Q: Which surface of the target does the binder cover?

A: The target is a rhodanese-like domain-containing protein from Bacillota. The binder, a nanobody, lies across a short strand and the neighboring helices and loops, where exposed backbone sits among aromatic, aliphatic and charged side chains.

Q: This is the target sequence: MKELETIAFREIEKYKNDRNCIIIDLRSGEQFREGHVDGAWNIPYEYLEEARSMLPRQKLLLLYCERGGTAMLAGKELMEKGYRVKAAVGGFEH

And this is the starting nanobody: QVQLVESGGGLVQAGGSLRLSCAASGRTRILLQIGWFRQAQGKEREFVATILTSDGSTYYTNSVKGRFTISRDDATNTVYLQMNSLKPEDTAIYYCAAAPYASPDYEDDEDFYNYWGQGTQVTVSS

How should I read the comparisons?

A: All structures and effects on binding here are computed by a model, not measured in a laboratory. Each variant is compared with the template, the best design so far, and its replacements carry forward only if it comes out ahead. Replacements are always in the binder, and numbering is sequential along each chain, with no antibody scheme.

Q: What happens with D55S/S103L/Y106S?

A: In the template, D55 in CDR2 forms a salt bridge with target R33. In CDR3, S103 hydrogen-bonds to the backbone of target A40, while Y106 bonds to the backbone of target G39 and rests against target W41. The variant comes out behind in the prediction, with no reliable placement on the target. Losing those polar contacts may contribute, but no single replacement can be blamed.

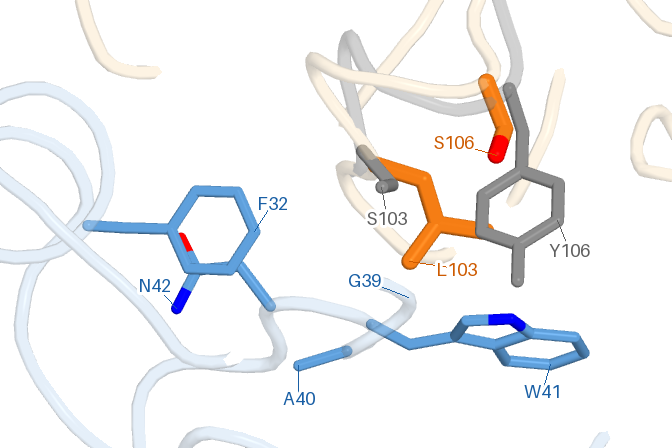
S103L and Y106S are overlaid on the template's pose, with old side chains gray, new ones orange and target residues, including G39, A40 and W41, blue. The close-ups each come from a single predicted structure, whose polar contacts are dashed; only those that persist from model to model count as bonds in the text.

Q: And L32I/Y106H/F112Y?

A: L32 in CDR1 touches target Y47, Y106 meets target G39 and W41, and F112 also leans on that tryptophan. The combination is computed to be unfavorable, and its position is uncertain. These fairly conservative replacements may together disturb the fit around the target's aromatic rings.

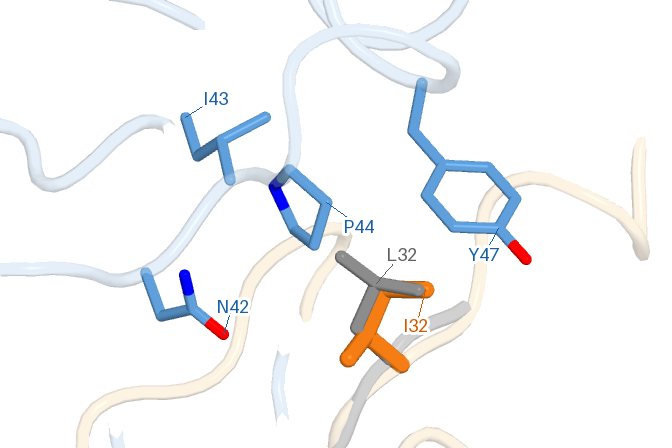
L32I is overlaid on the template's pose near target P44 and Y47.

Q: What about Y101V alone?

A: Y101 in CDR3 lies against target W41 and I43. Valine is predicted to be harmful, and the model finds no dependable pose. A short, branched side chain probably cannot reach across this hydrophobic patch.

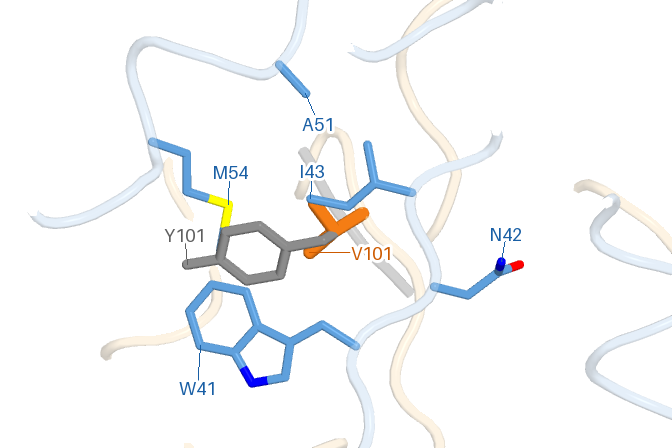
Y101V is shown with target W41, I43 and M54.

Q: How does Y101F compare?

A: It removes only the hydroxyl from the ring touching target W41 and I43, and is predicted to be harmless, with no real gain. Phenylalanine keeps those contacts and adds target M54 and L55, while binder S103 picks up target W41. The hydroxyl seems dispensable, but the template keeps tyrosine.

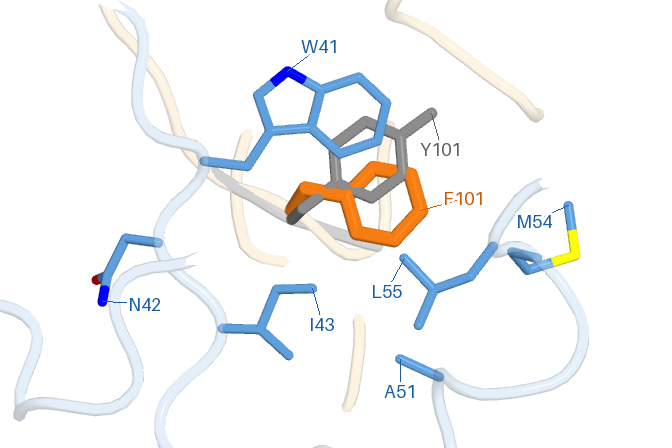
Y101F appears beside target W41, I43, M54 and L55.

Q: What does L32W do?

A: It puts a large ring in place of the leucine touching target Y47. The variant comes out behind in the prediction and cannot be placed with confidence. Tryptophan may be too bulky for the space beside that tyrosine.

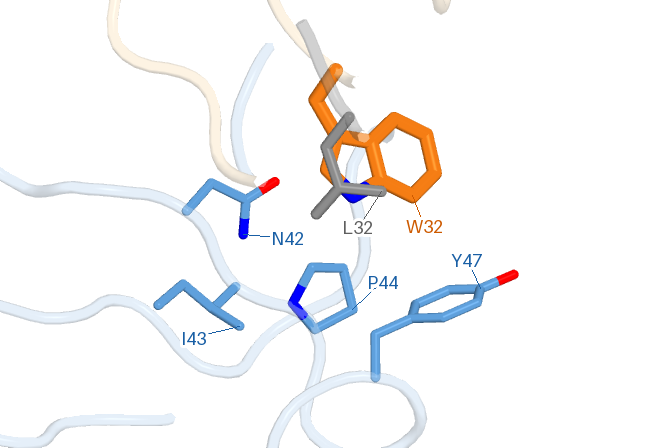
L32W is drawn with target I43, P44 and Y47.

Q: How does L52F/P100R/N114D fare?

A: L52 in CDR2 has no consistent contact, whereas P100 and N114 in CDR3 both touch target M54. This set is computed to be strongly unfavorable and yields no trustworthy pose. New charges may suit the methionine poorly, or losing proline may loosen the loop, but these effects cannot be separated.

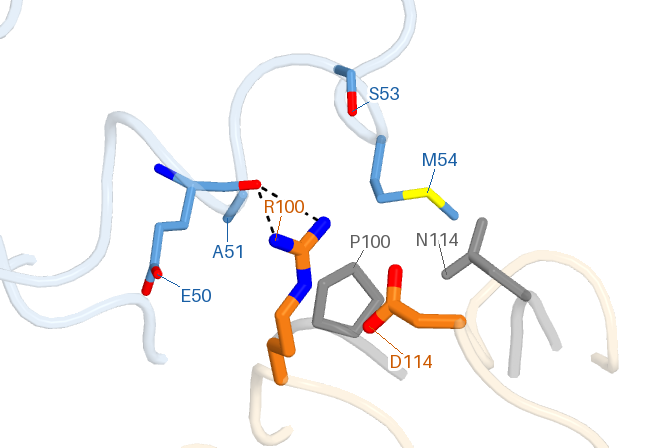
P100R and N114D are shown near target A51, S53 and M54.

Q: What about D55W?

A: This gives up the aspartate's salt bridge to target R33. It is predicted to be helpful, and the variant becomes the template. Tryptophan lies against target G29, F32 and R33, while binder P100 gains target A51 and binder Y101 gains target L55. A broad ring plausibly suits this helix, where glycine leaves room and the phenylalanine and arginine offer nonpolar surface.

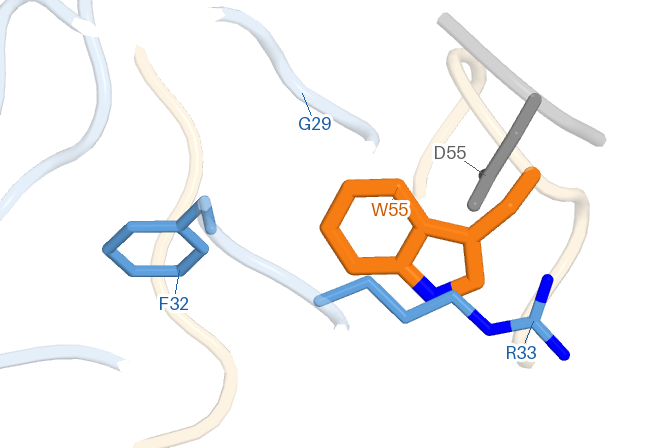
D55W appears with target G29, F32 and R33.

Q: What follows from A102N?

A: A102 in CDR3 pairs with target N42 through a backbone-to-backbone hydrogen bond. On this template, asparagine is computed to be unfavorable. It keeps that bond and adds hydrogen bonding and packing with target N42, but binder Y101 loses target L55. The loop may shift to accommodate it, though the contacts do not clearly explain the result.

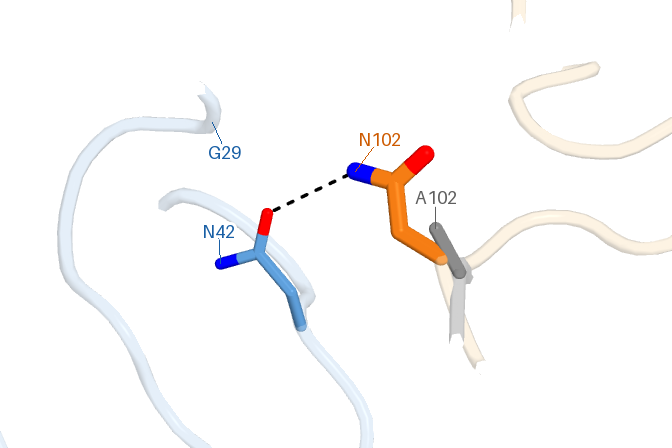
A102N is shown with target G29 and N42.

Q: And Y101L/S103G/N114L?

A: Y101 touches target W41, I43 and L55. S103 bonds to the backbone of target A40 and touches target W41, and N114 meets target M54, bonding to its backbone. The variant falls far behind in the prediction, without a settled pose. Shorter reach at 101, glycine's flexibility and lost hydrogen bonds could each contribute.

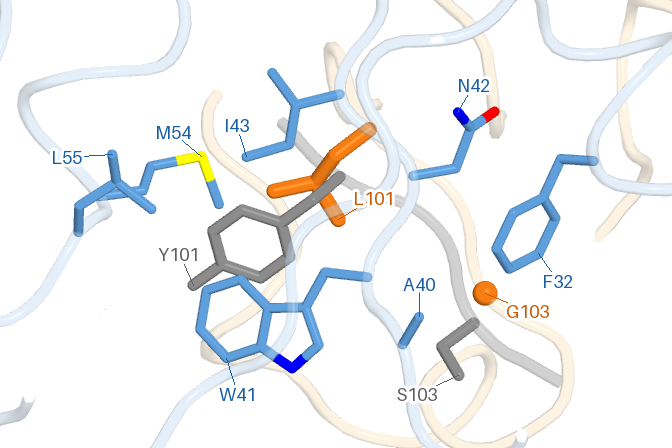
Y101L and S103G are drawn with target A40, W41, I43 and L55.

Q: What does A102F do?

A: It replaces the small alanine whose backbone pairs with target N42. The change is predicted to be very harmful, and no convincing arrangement emerges. With the backbones so close, there is probably little room for a rigid ring.

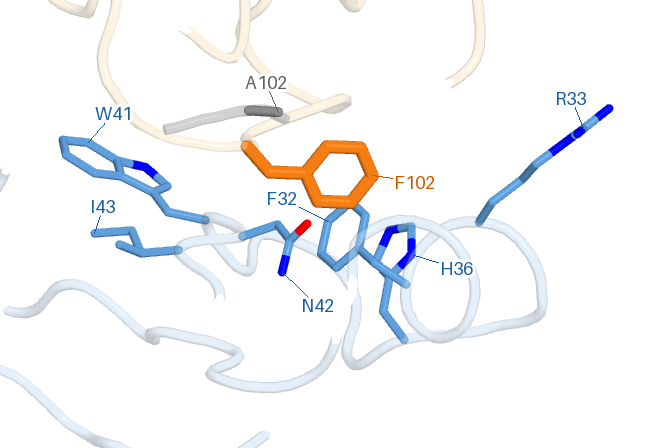
A102F is overlaid on the template's pose near target F32, H36 and N42.

Q: How about N114R?

A: N114 rests on target M54 and bonds to its backbone. Arginine comes out about level in the prediction, so the template stands. It makes the same contacts, and binder D105 gains packing against target G39. Either polar side chain apparently serves here.

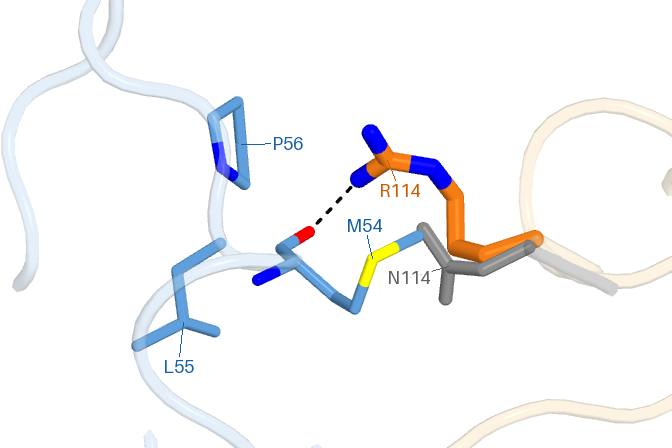
N114R appears beside target M54, L55 and P56.

Q: What happens with S103D/D105T/F112P?

A: S103 contacts target A40 and W41, D105 bonds to the backbone of target G39 near the like-charged target D38, and F112 leans on target W41. Together the replacements are computed to be highly unfavorable, leaving the pose unresolved. Proline removes an aromatic contact and may distort the loop, perhaps outweighing any relief of repulsion at 105.

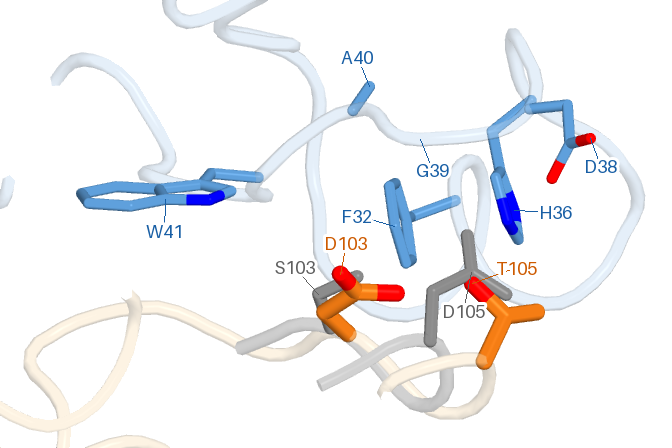
D105T and S103D are shown with target D38, G39, A40 and W41.

Q: And R27N/A102N/S103V?

A: R27 in CDR1 only grazes target E50, A102 pairs with target N42, and S103 contacts target A40 and W41. This variant comes out behind in the prediction. N27 has no lasting contact, N102 keeps just the backbone pairing, and V103 touches target W41 without the serine's hydrogen bond. Binder L32 also loses target Y47, and binder Y101 loses target L55. That thinner packing may matter, but its cause is not isolated.

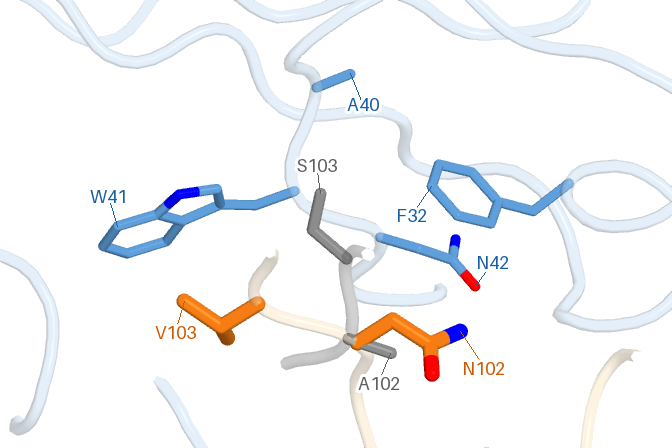
A102N and S103V are drawn with target A40, W41 and N42.

Q: What does P104L change?

A: P104 in CDR3 sits against target F32. Leucine is predicted to be harmful. It reaches target F32 and H36, and binder R27 gains a salt bridge to target E50, but binder S103 loses its bond to target A40. Proline's hold on the loop's shape may be worth more than the added contacts.

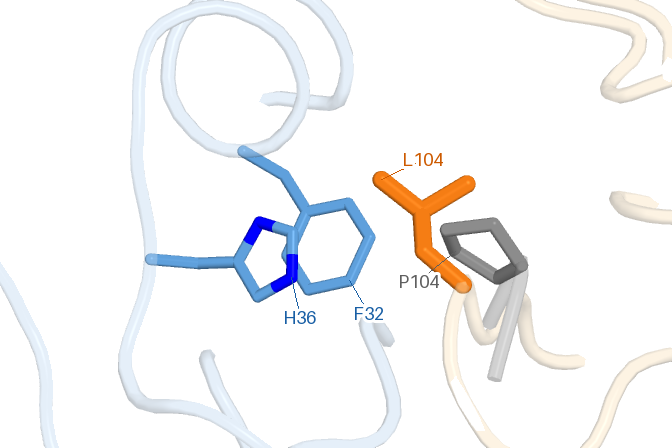
P104L appears with target F32 and H36.

Q: How does I30R fare?

A: I30 in CDR1 touches target E50. Arginine is computed to be roughly neutral and is not kept. It settles against target Y47 instead of pairing with the glutamate, and binder R29 loses its salt bridge to target E50. The gains and losses may simply cancel.

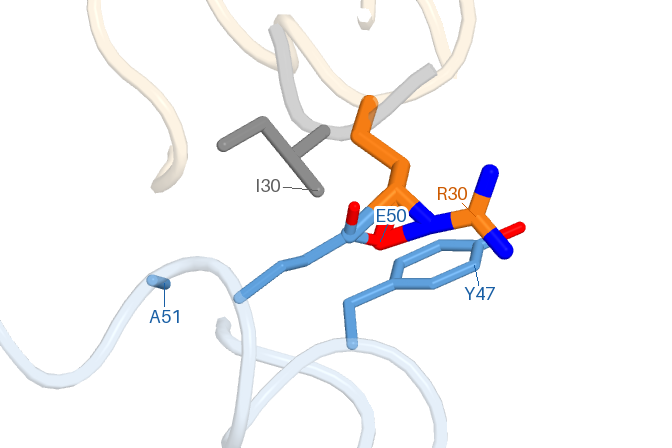
I30R is shown near target Y47, E50 and A51.

Q: What about Y101K/A102N/E107R?

A: Y101 lies on target W41, I43 and L55, A102 pairs with target N42, and E107 in CDR3 has no stable contact. The variant comes out ahead in the prediction and becomes the template. K101 meets target W41, I43 and M54, probably using its long hydrocarbon stem in place of the ring. N102 adds hydrogen bonding and packing with target N42, while R107 still has no steady partner. Binder P104 loses target F32, and binder Y115 loses target M54. Since A102N alone is unfavorable, its companions may help accommodate it, but the credit belongs to the set.

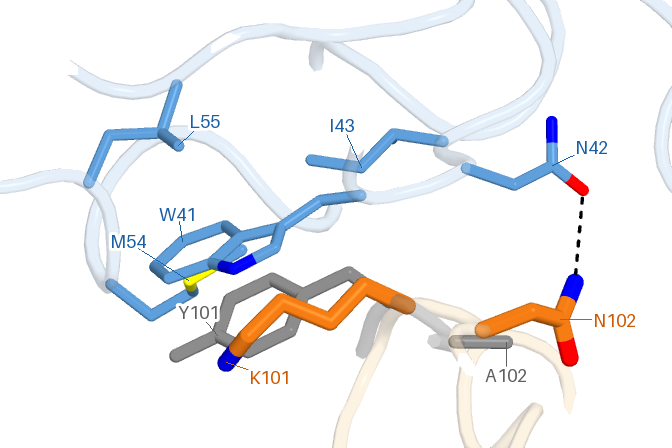
Y101K and A102N are drawn with target W41, N42, I43 and M54.

Q: What does S103V do on this template?

A: Here S103 hydrogen-bonds to the backbone of target A40. Valine is computed to be favorable and is carried forward. It rests against target W41, and binder P104 regains target F32, although binder Y106 loses its bond to target G39 and its contact with target W41. A compact nonpolar group seems to suit the tryptophan in this setting, a benefit not evident in R27N/A102N/S103V.

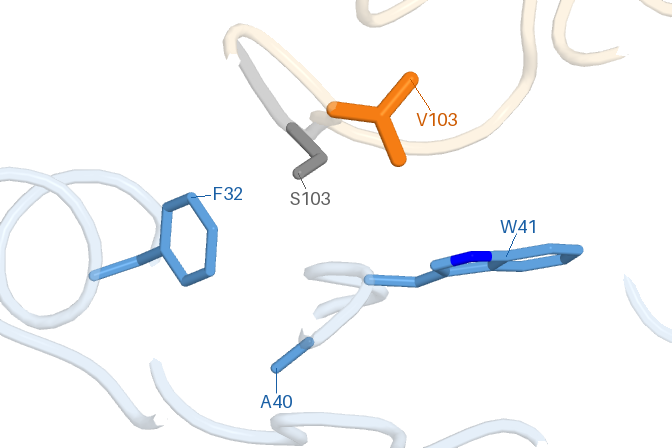
S103V appears beside target F32, A40 and W41.

Q: And R29N?

A: R29 in CDR1 bonds to the backbone of target E46, lies along target Y47 and forms a salt bridge with target E50. The replacement is predicted to be very harmful. Asparagine manages only a hydrogen bond to target E50, presumably lacking the length and charge to engage the helix as arginine does.

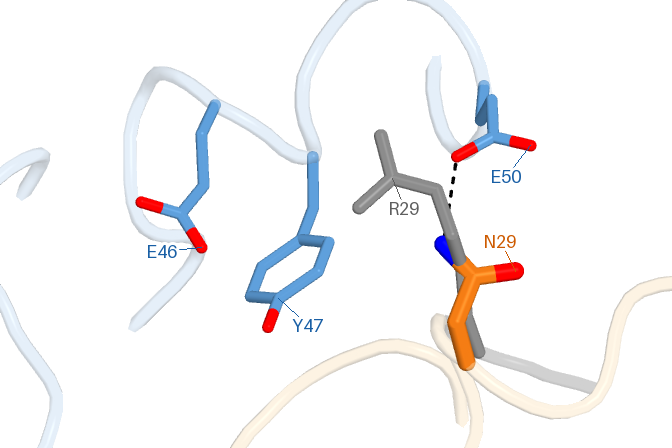
R29N is shown with target E46, Y47 and E50.

Q: What happens with N102A?

A: This restores alanine where asparagine packs and hydrogen-bonds with target N42. The variant comes out far behind in the prediction. Only the backbone pairing survives there, while binder R29 loses its bond to target E46 and binder P100 loses target A51. Asparagine appears to steady the wider interface in this template, so its value probably depends on the surrounding loop.

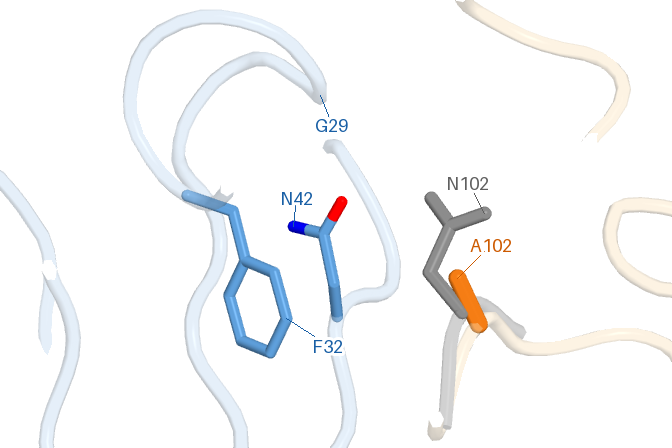
N102A is drawn with target G29, F32 and N42.

Q: Which design is best overall?

A: The design carrying D55W/Y101K/A102N/S103V/E107R comes out far ahead of the start in the prediction, with a confidently modelled interface. Its sequence is: QVQLVESGGGLVQAGGSLRLSCAASGRTRILLQIGWFRQAQGKEREFVATILTSWGSTYYTNSVKGRFTISRDDATNTVYLQMNSLKPEDTAIYYCAAAPKNVPDYRDDEDFYNYWGQGTQVTVSS

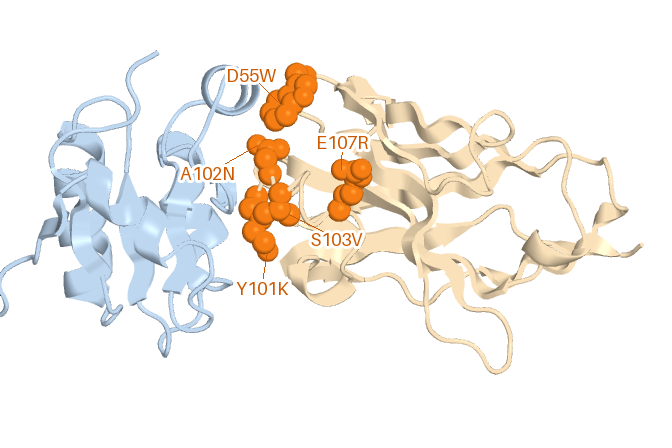
The final complex has the target in pale blue and the binder in pale orange, with side chains that differ from the start as orange spheres.

Q: What does this target want from a binder?

A: The predictions favor a CDR3 that pairs with the backbone of target N42 and covers target W41, I43 and M54. In the binder, that means a side chain with reach at 101, aromatic or lysine, and proline at 104 against target F32. Alongside K101 and R107, they favor asparagine at 102 and valine at 103. On the flanks, they favor tryptophan at 55 against target G29 and R33, and arginine at 29 spanning target E46, Y47 and E50. Binder L32, P100 and F112 supply further packing, while positions 30 and 114 tolerate arginine.

The predictions disfavor large rings at binder positions 32 and 102, valine at 101, leucine at 104 and a short neutral residue at 29. Extra contacts alone do not ensure better predicted binding, and a replacement needs judging again when its neighbors change.